Student: Which surface of the target does this nanobody cover?

Tutor: The target is an HTH cro/C1-type domain-containing protein from Vibrio. The nanobody lies across its N-terminus, its first helix, an acidic loop and the helices beyond, mainly using CDR3 and CDR1. All structures and effects here come from a prediction model's assessment of the interface, not from measurement.

Student: Here are the sequences, numbered sequentially rather than by an antibody scheme.

Target: MITSLELLDMLKAEADLHSDYAVAKFLNVSHQAVSRWRNGKVMSEETATKIARILEIDEDVIILSNIVEKQKNEKAKAALLKLMAS

Starting nanobody: QVQLVETGGGLVQAGGSLRLSCAASGSISLLRTLGWFRQAPGKEREFVATINTGDGSTYYADSVKGRFTISRDNGKNMVYLQMHSLKPEDTAIYYCAASYSRRPTSIKSFSYWGQGTQVTVSS

Here is the predicted structure of the unmutated complex.
Amino acid sequence: MITSLELLDMLKAEADLHSDYAVAKFLNVSHQAVSRWRNGKVMSEETATKIARILEIDEDVIILSNIVEKQKNEKAKAALLKLMAS
Amino acid sequence: QVQLVETGGGLVQAGGSLRLSCAASGSISLLRTLGWFRQAPGKEREFVATINTGDGSTYYADSVKGRFTISRDNGKNMVYLQMHSLKPEDTAIYYCAASYSRRPTSIKSFSYWGQGTQVTVSS
């Protein structure tokens, strides 16, 4: 699964963006939104899906990753990941 | 969770051949690109070859074109790197890697990595 921080860093590398400031401009979002993702906050599904389209990642992967990343219960997260392996 | 395990590394003389294998397990059905990277001592990890899990398209670094072939088995759990005409410059730890992207262009787009297998090419 892909975290919001991983997705941010993938976008920076693939779009040749050299700062989180450049990411904010590229996505037309606030610098504060990008800073929150850098600091462990989860992207909205809309933002994550937008980035997935640019990176040519299936939306199913991003939707599932977004759900898993939002889980606060480590047993629930592990159970979801285990079911995805079957 | 995806696990990648490389095998097949070893010592070989220049001009020789090796076949590396990568076994993939876990939630692998959503992966869209599989590949090989390598890292020589004191150097950055570099791209070697990729294969698309959908259409089977392959892509190679210029330094290995014509000498290396990436492939998958039809069961889709194995990725191979067939290496021919090996040179001392091919000496490195070889890593299997996987991406959810259909067209990854950066190492950062690879989410899963194996532990690596050493290939040593003596002159």

Take Y100I/T105Y, both in CDR3. Tyr100 hydrogen-bonds to the backbone of target Met1 and packs against Met1, Ile2 and Val61, while Thr105 hydrogen-bonds to target Glu14. Does this mutant bind less well?

Tutor: Yes, it is predicted to bind far less well. No reliable bound arrangement emerges, and either mutation could be responsible.

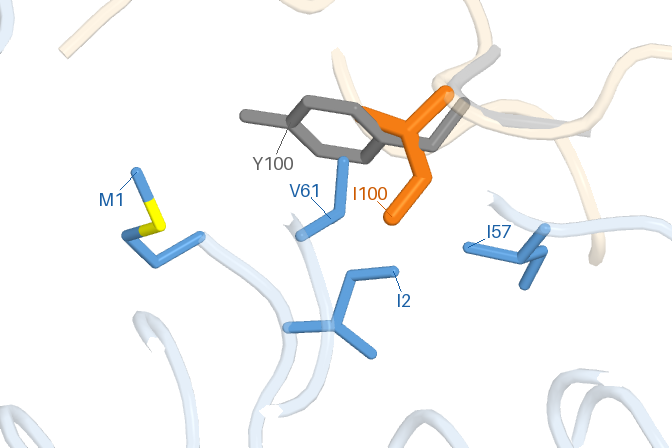
Y100I overlaid on the earlier pose near target Met1, Ile2, Ile57 and Val61, with the old side chain gray, the new one orange and target residues blue. Dashes in these pictures mark polar contacts in a single prediction; the discussion ignores those that don't recur across predictions.

Student: In CDR1, Arg32 forms a salt bridge with target Asp58; in CDR3, Ser109 hydrogen-bonds to target Glu14. Is R32Y/S109Y an upgrade or a downgrade?

Tutor: A large predicted downgrade, again with no dependable pose. Two bulky rings arrive together, so their effects cannot be separated.

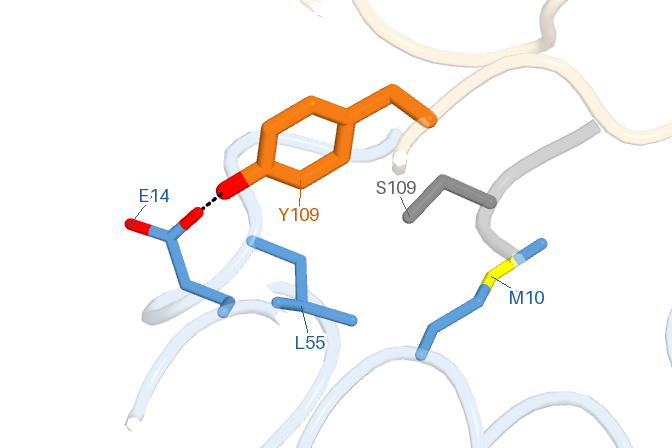
S109Y near target Met10, Glu14 and Leu55.

Student: K108A/S109L changes that serine along with Lys108, which rests against target Ala13. Would it bind better or worse?

Tutor: Better, by prediction, so it becomes the best design so far. Ala108 only grazes the target, while Leu109 packs against target Met10, Glu14 and Leu55. Binder Thr105 loses its bonds to Glu14, but Ser106 gains one, and Arg103 now reaches Glu14 and the backbone of target Ile54. Leucine plausibly covers a greasy patch that serine could not, though K108A may contribute too.

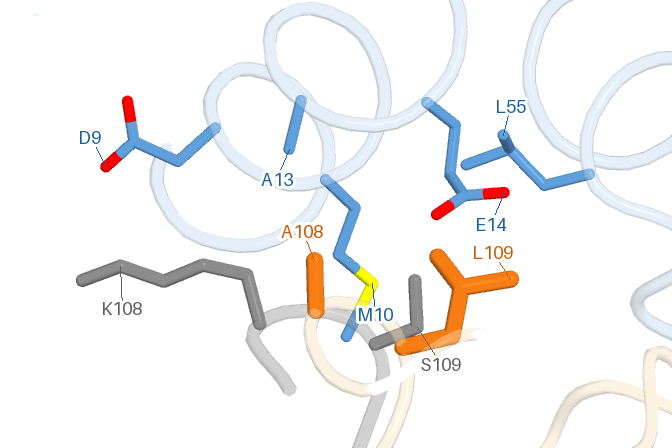
K108A/S109L beside target Met10, Ala13, Glu14 and Leu55.

Student: In that design, CDR1's Leu30 touches target Val61 and Met84. Is L30V worth synthesizing for tighter binding?

Tutor: Probably not; predicted binding is about the same. The shorter valine keeps Val61 and gives up Met84, suggesting that leucine's contact there adds little.

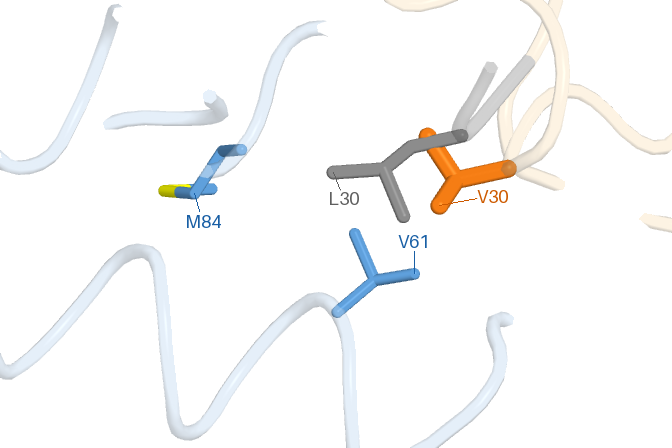
L30V with target Val61 and Met84.

Student: Does R32T hurt, given Arg32's salt bridge to target Asp58?

Tutor: No, computed binding is essentially unchanged. Thr32 makes no lasting contact, and binder Arg102 switches its salt bridge from Asp58 to target Glu56. Pairing with Asp58 seems dispensable.

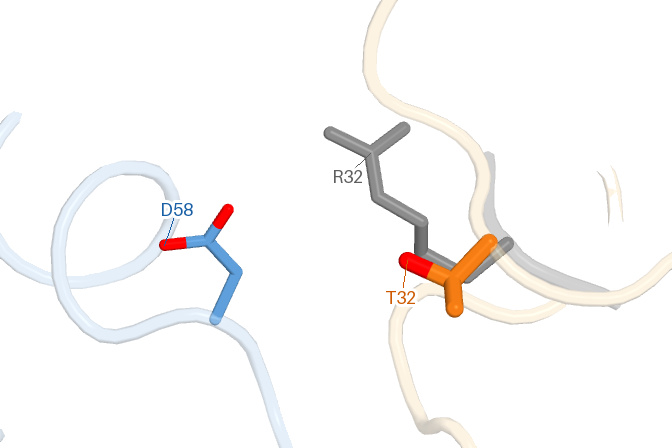
R32T near target Asp58.

Student: R32Y/Y100P replaces that same arginine and the tyrosine lying against target Met1, Ile2 and Val61. Does it bind less well than the best design so far?

Tutor: Yes, the prediction is weaker binding. Tyr32 finds no stable partner. Pro100 touches target Ile2 and Ile57 but lacks the bond to Met1, and binder Leu30 leaves Val61. Since Arg32 was replaceable, I suspect the proline, though this pair cannot prove it.

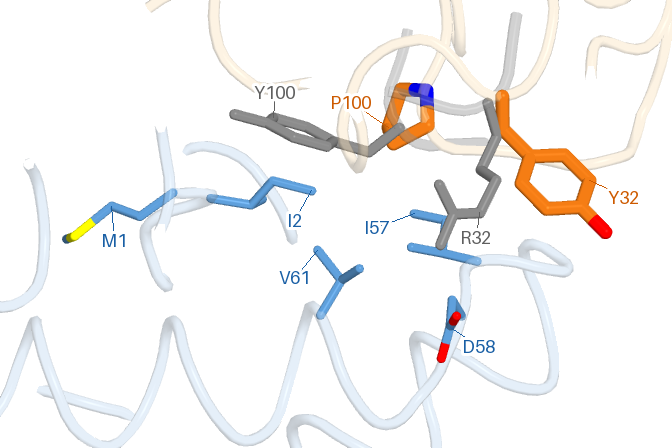
R32Y/Y100P among target Met1, Ile2, Ile57, Asp58 and Val61.

Student: Y100M alone changes that tyrosine, with its bond to target Met1 and its hydrophobic packing. Upgrade or downgrade?

Tutor: A steep downgrade in predicted binding. Met100 retains only target Ile2, and binder Leu30 loses Val61. Being hydrophobic is apparently not enough: tyrosine offers both a broad ring and a hydrogen-bonding hydroxyl.

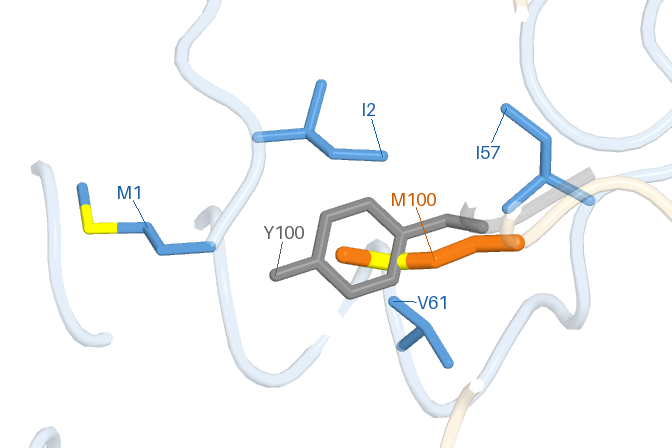
Y100M with target Met1, Ile2, Ile57 and Val61.

Student: Leu109 sits against target Met10, Glu14 and Leu55. Would L109H bind better or worse than the best design so far?

Tutor: Worse, the model predicts. His109 keeps Met10 and Glu14 and hydrogen-bonds to the Met10 backbone, but loses Leu55. Binder Arg103 and Ser106 also lose their bonds to Glu14, although Thr105 regains one. A polar ring probably suits this patch less than leucine does.

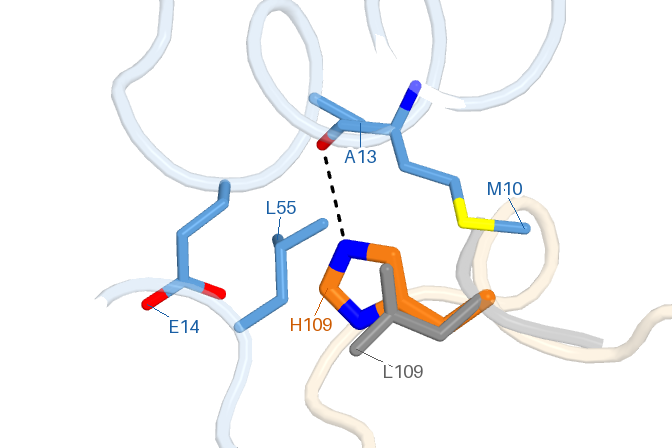
L109H beside target Met10, Ala13, Glu14 and Leu55.

Student: Gly54 in CDR2 has no consistent contact with the target. Is G54R worth making?

Tutor: Probably not, as predicted binding stays level. The arginine finds no partner either, presumably because it is too far away.

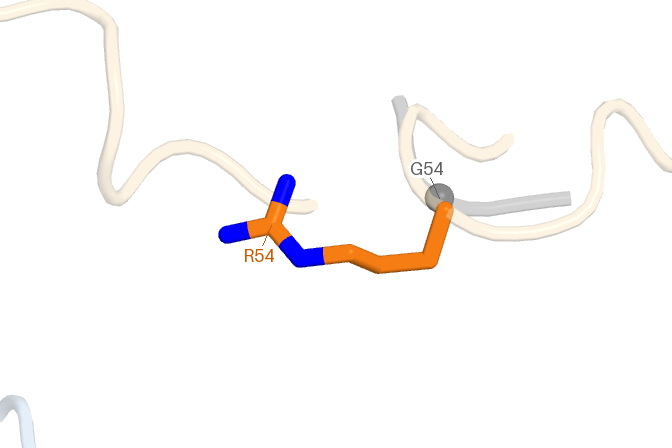
G54R, with no target residue close enough to draw.

Student: Ser29 in CDR1 hydrogen-bonds to the backbone of target Met84. Does S29F hurt?

Tutor: No, modelled binding hardly moves. Phe29 loses that bond and merely brushes target Ser86, while binder Gln1 and Leu30 pick up target Met1. Either the bond matters little or those gains offset it.

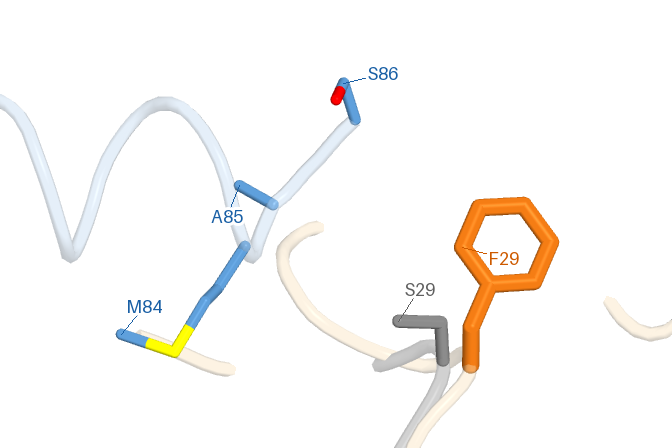
S29F near target Met84, Ala85 and Ser86.

Student: Ala108 skims the target's first helix, and Leu109 contacts Met10, Glu14 and Leu55. Does A108Y/L109Y bind less well?

Tutor: Yes, far less well in the prediction. Tyr108 packs against target Ala13 and Tyr109 keeps leucine's partners, but binder Arg103 loses its salt bridge to Glu14. The rings may crowd the loop, though the contacts do not fully explain so large a drop.

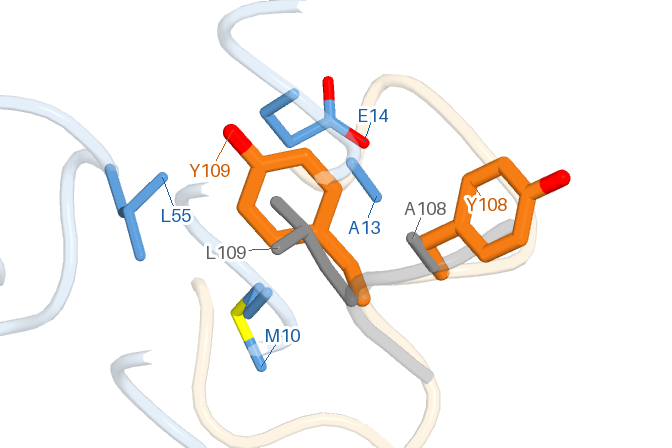
A108Y/L109Y against target Met10, Ala13, Glu14 and Leu55.

Student: Leu34 in CDR1 stays clear of the target. Is L34V an upgrade or a downgrade?

Tutor: Neither; it is a predicted sideways move. Valine also stays clear, so the interface probably feels little of this conservative swap.

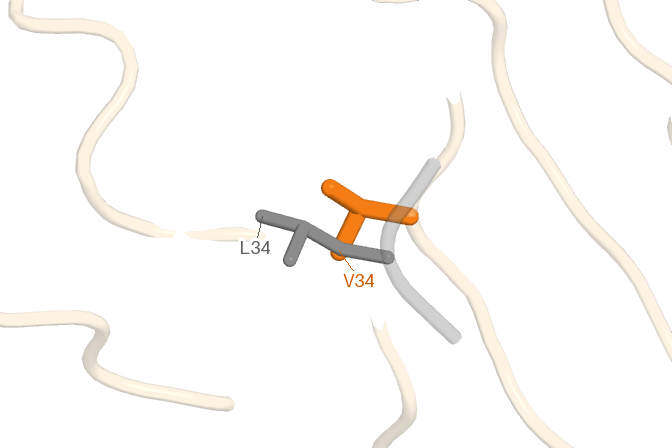
L34V, with no target residue near enough to show.

Student: Arg103 in CDR3 forms salt bridges with target Glu14 and Glu56 and hydrogen-bonds to the Ile54 backbone. Would R103K bind better or worse?

Tutor: About the same, by prediction. Lysine loses the backbone bond but keeps both bridges and packs against target Leu55. A long, positive side chain between the glutamates seems sufficient.

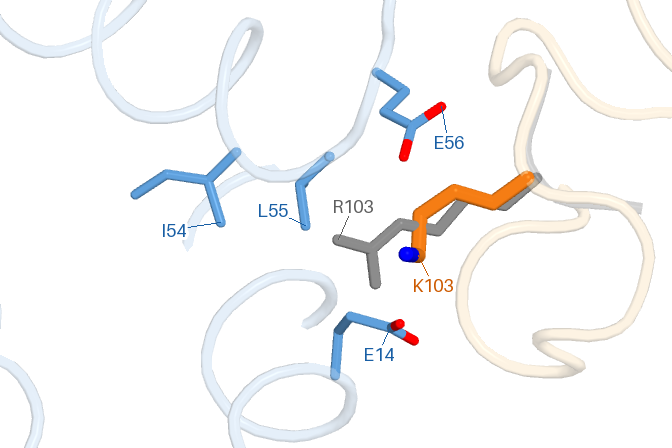
R103K among target Glu14, Ile54, Leu55 and Glu56.

Student: Back to Leu30, against target Val61 and Met84. Is L30W worth synthesizing?

Tutor: Likely yes: it is predicted to bind better and becomes the best design so far, keeping K108A/S109L. Trp30 packs against target Asp60, Val61 and Leu64 and hydrogen-bonds to the Met84 backbone, while binder Gln1 engages Met1. The indole probably fills space that leucine and valine leave open, and it brings an NH donor.

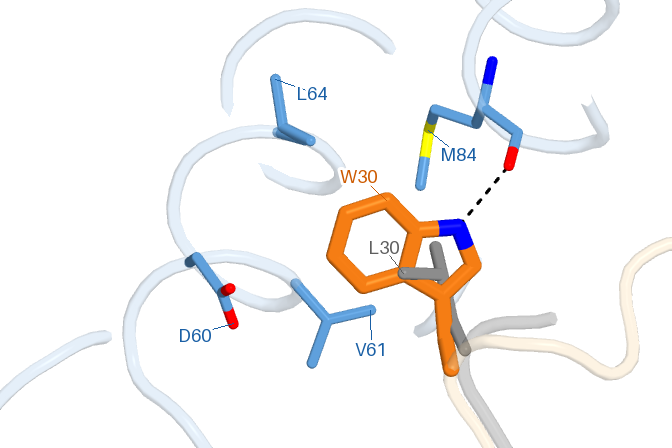
L30W against target Asp60, Val61, Leu64 and Met84.

Student: With Trp30 present, Tyr100 bonds to target Met1 and packs against Met1, Ile2, Ile57 and Val61. Does Y100M hurt here?

Tutor: Yes, predicted binding falls sharply. Met100 keeps only Ile2 and Val61, and binder Gln1 also lets go of Met1. Tryptophan apparently cannot make up for the missing tyrosine.

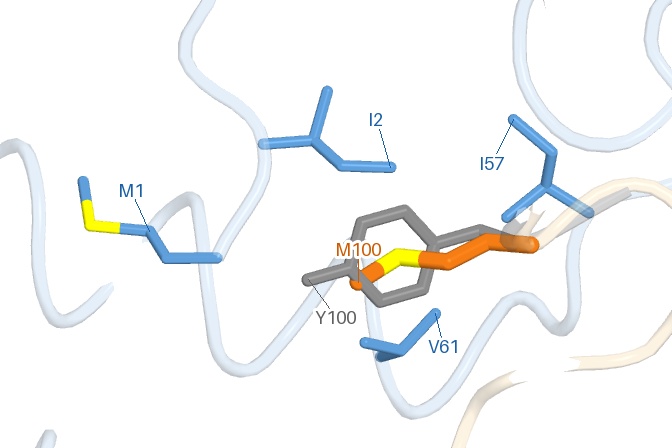
Y100M in the Trp30 design, with target Met1, Ile2, Ile57 and Val61.

Student: Ser27 in CDR1 touches target Ala85, and Leu109 still covers Met10, Glu14 and Leu55. Does S27R/L109I bind less well?

Tutor: Yes, it is expected to be much weaker. Arg27 keeps Ala85 and adds packing and a hydrogen bond at target Leu81, while Ile109 touches only Glu14. Isoleucine's branch near the backbone may keep it off the hydrophobic patch, but the arginine could share the blame.

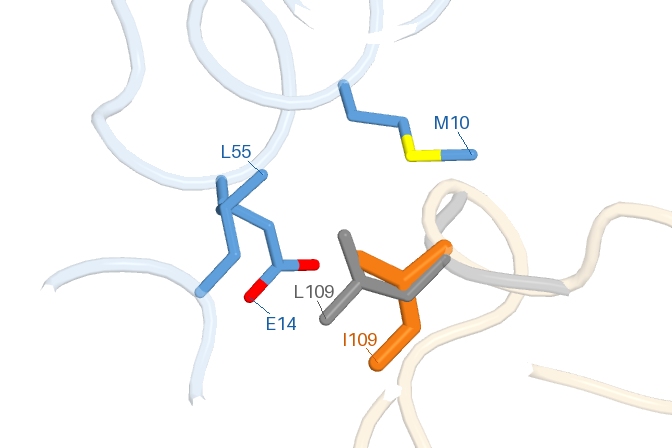
L109I near target Met10, Glu14 and Leu55.

Student: Ser101 in CDR3 hydrogen-bonds to the backbone of target Leu55. Is S101Y an upgrade or a downgrade?

Tutor: A large predicted downgrade, with no trustworthy pose. Tyrosine is probably too big for a spot where serine sits close to the target's backbone.

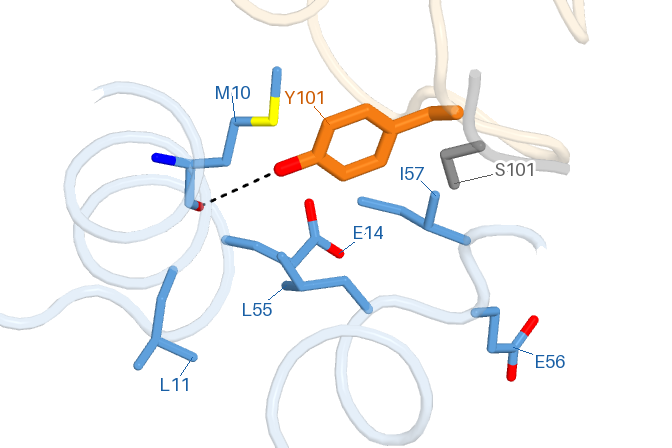
S101Y near target Met10, Leu11, Glu14, Leu55, Glu56 and Ile57.

Student: Which design comes out best overall?

Tutor: The L30W/K108A/S109L mutant, predicted to bind far better than the start, with a confidently modelled interface.

Final nanobody: QVQLVETGGGLVQAGGSLRLSCAASGSISWLRTLGWFRQAPGKEREFVATINTGDGSTYYADSVKGRFTISRDNGKNMVYLQMHSLKPEDTAIYYCAASYSRRPTSIALFSYWGQGTQVTVSS

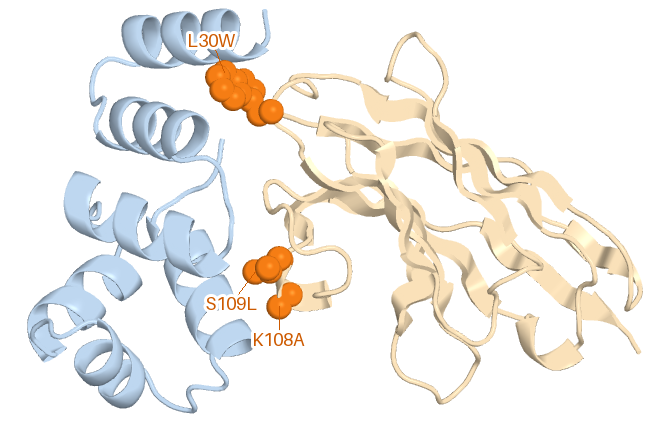
The final complex, with the target pale blue, the binder pale orange and side chains that differ from the start as orange spheres.

Student: So what does this target want from a binder?

Tutor: The predictions favor three well-fitted nonpolar contacts: tyrosine at binder position 100 against target Met1, Ile2, Ile57 and Val61; tryptophan at 30 against Val61 and Leu64; and leucine at 109 over Met10 and Leu55, here with alanine at 108. They also favor a small hydrogen-bonding serine at 101, and accept arginine or lysine at 103 between target Glu14 and Glu56. The single mutations at binder positions 29, 32, 34 and 54 make little difference.

The predictions argue against replacing Tyr100, adding bulk at 101 or putting histidine at 109. Tyrosine and isoleucine at 109 look risky too, although they appear only in double mutants.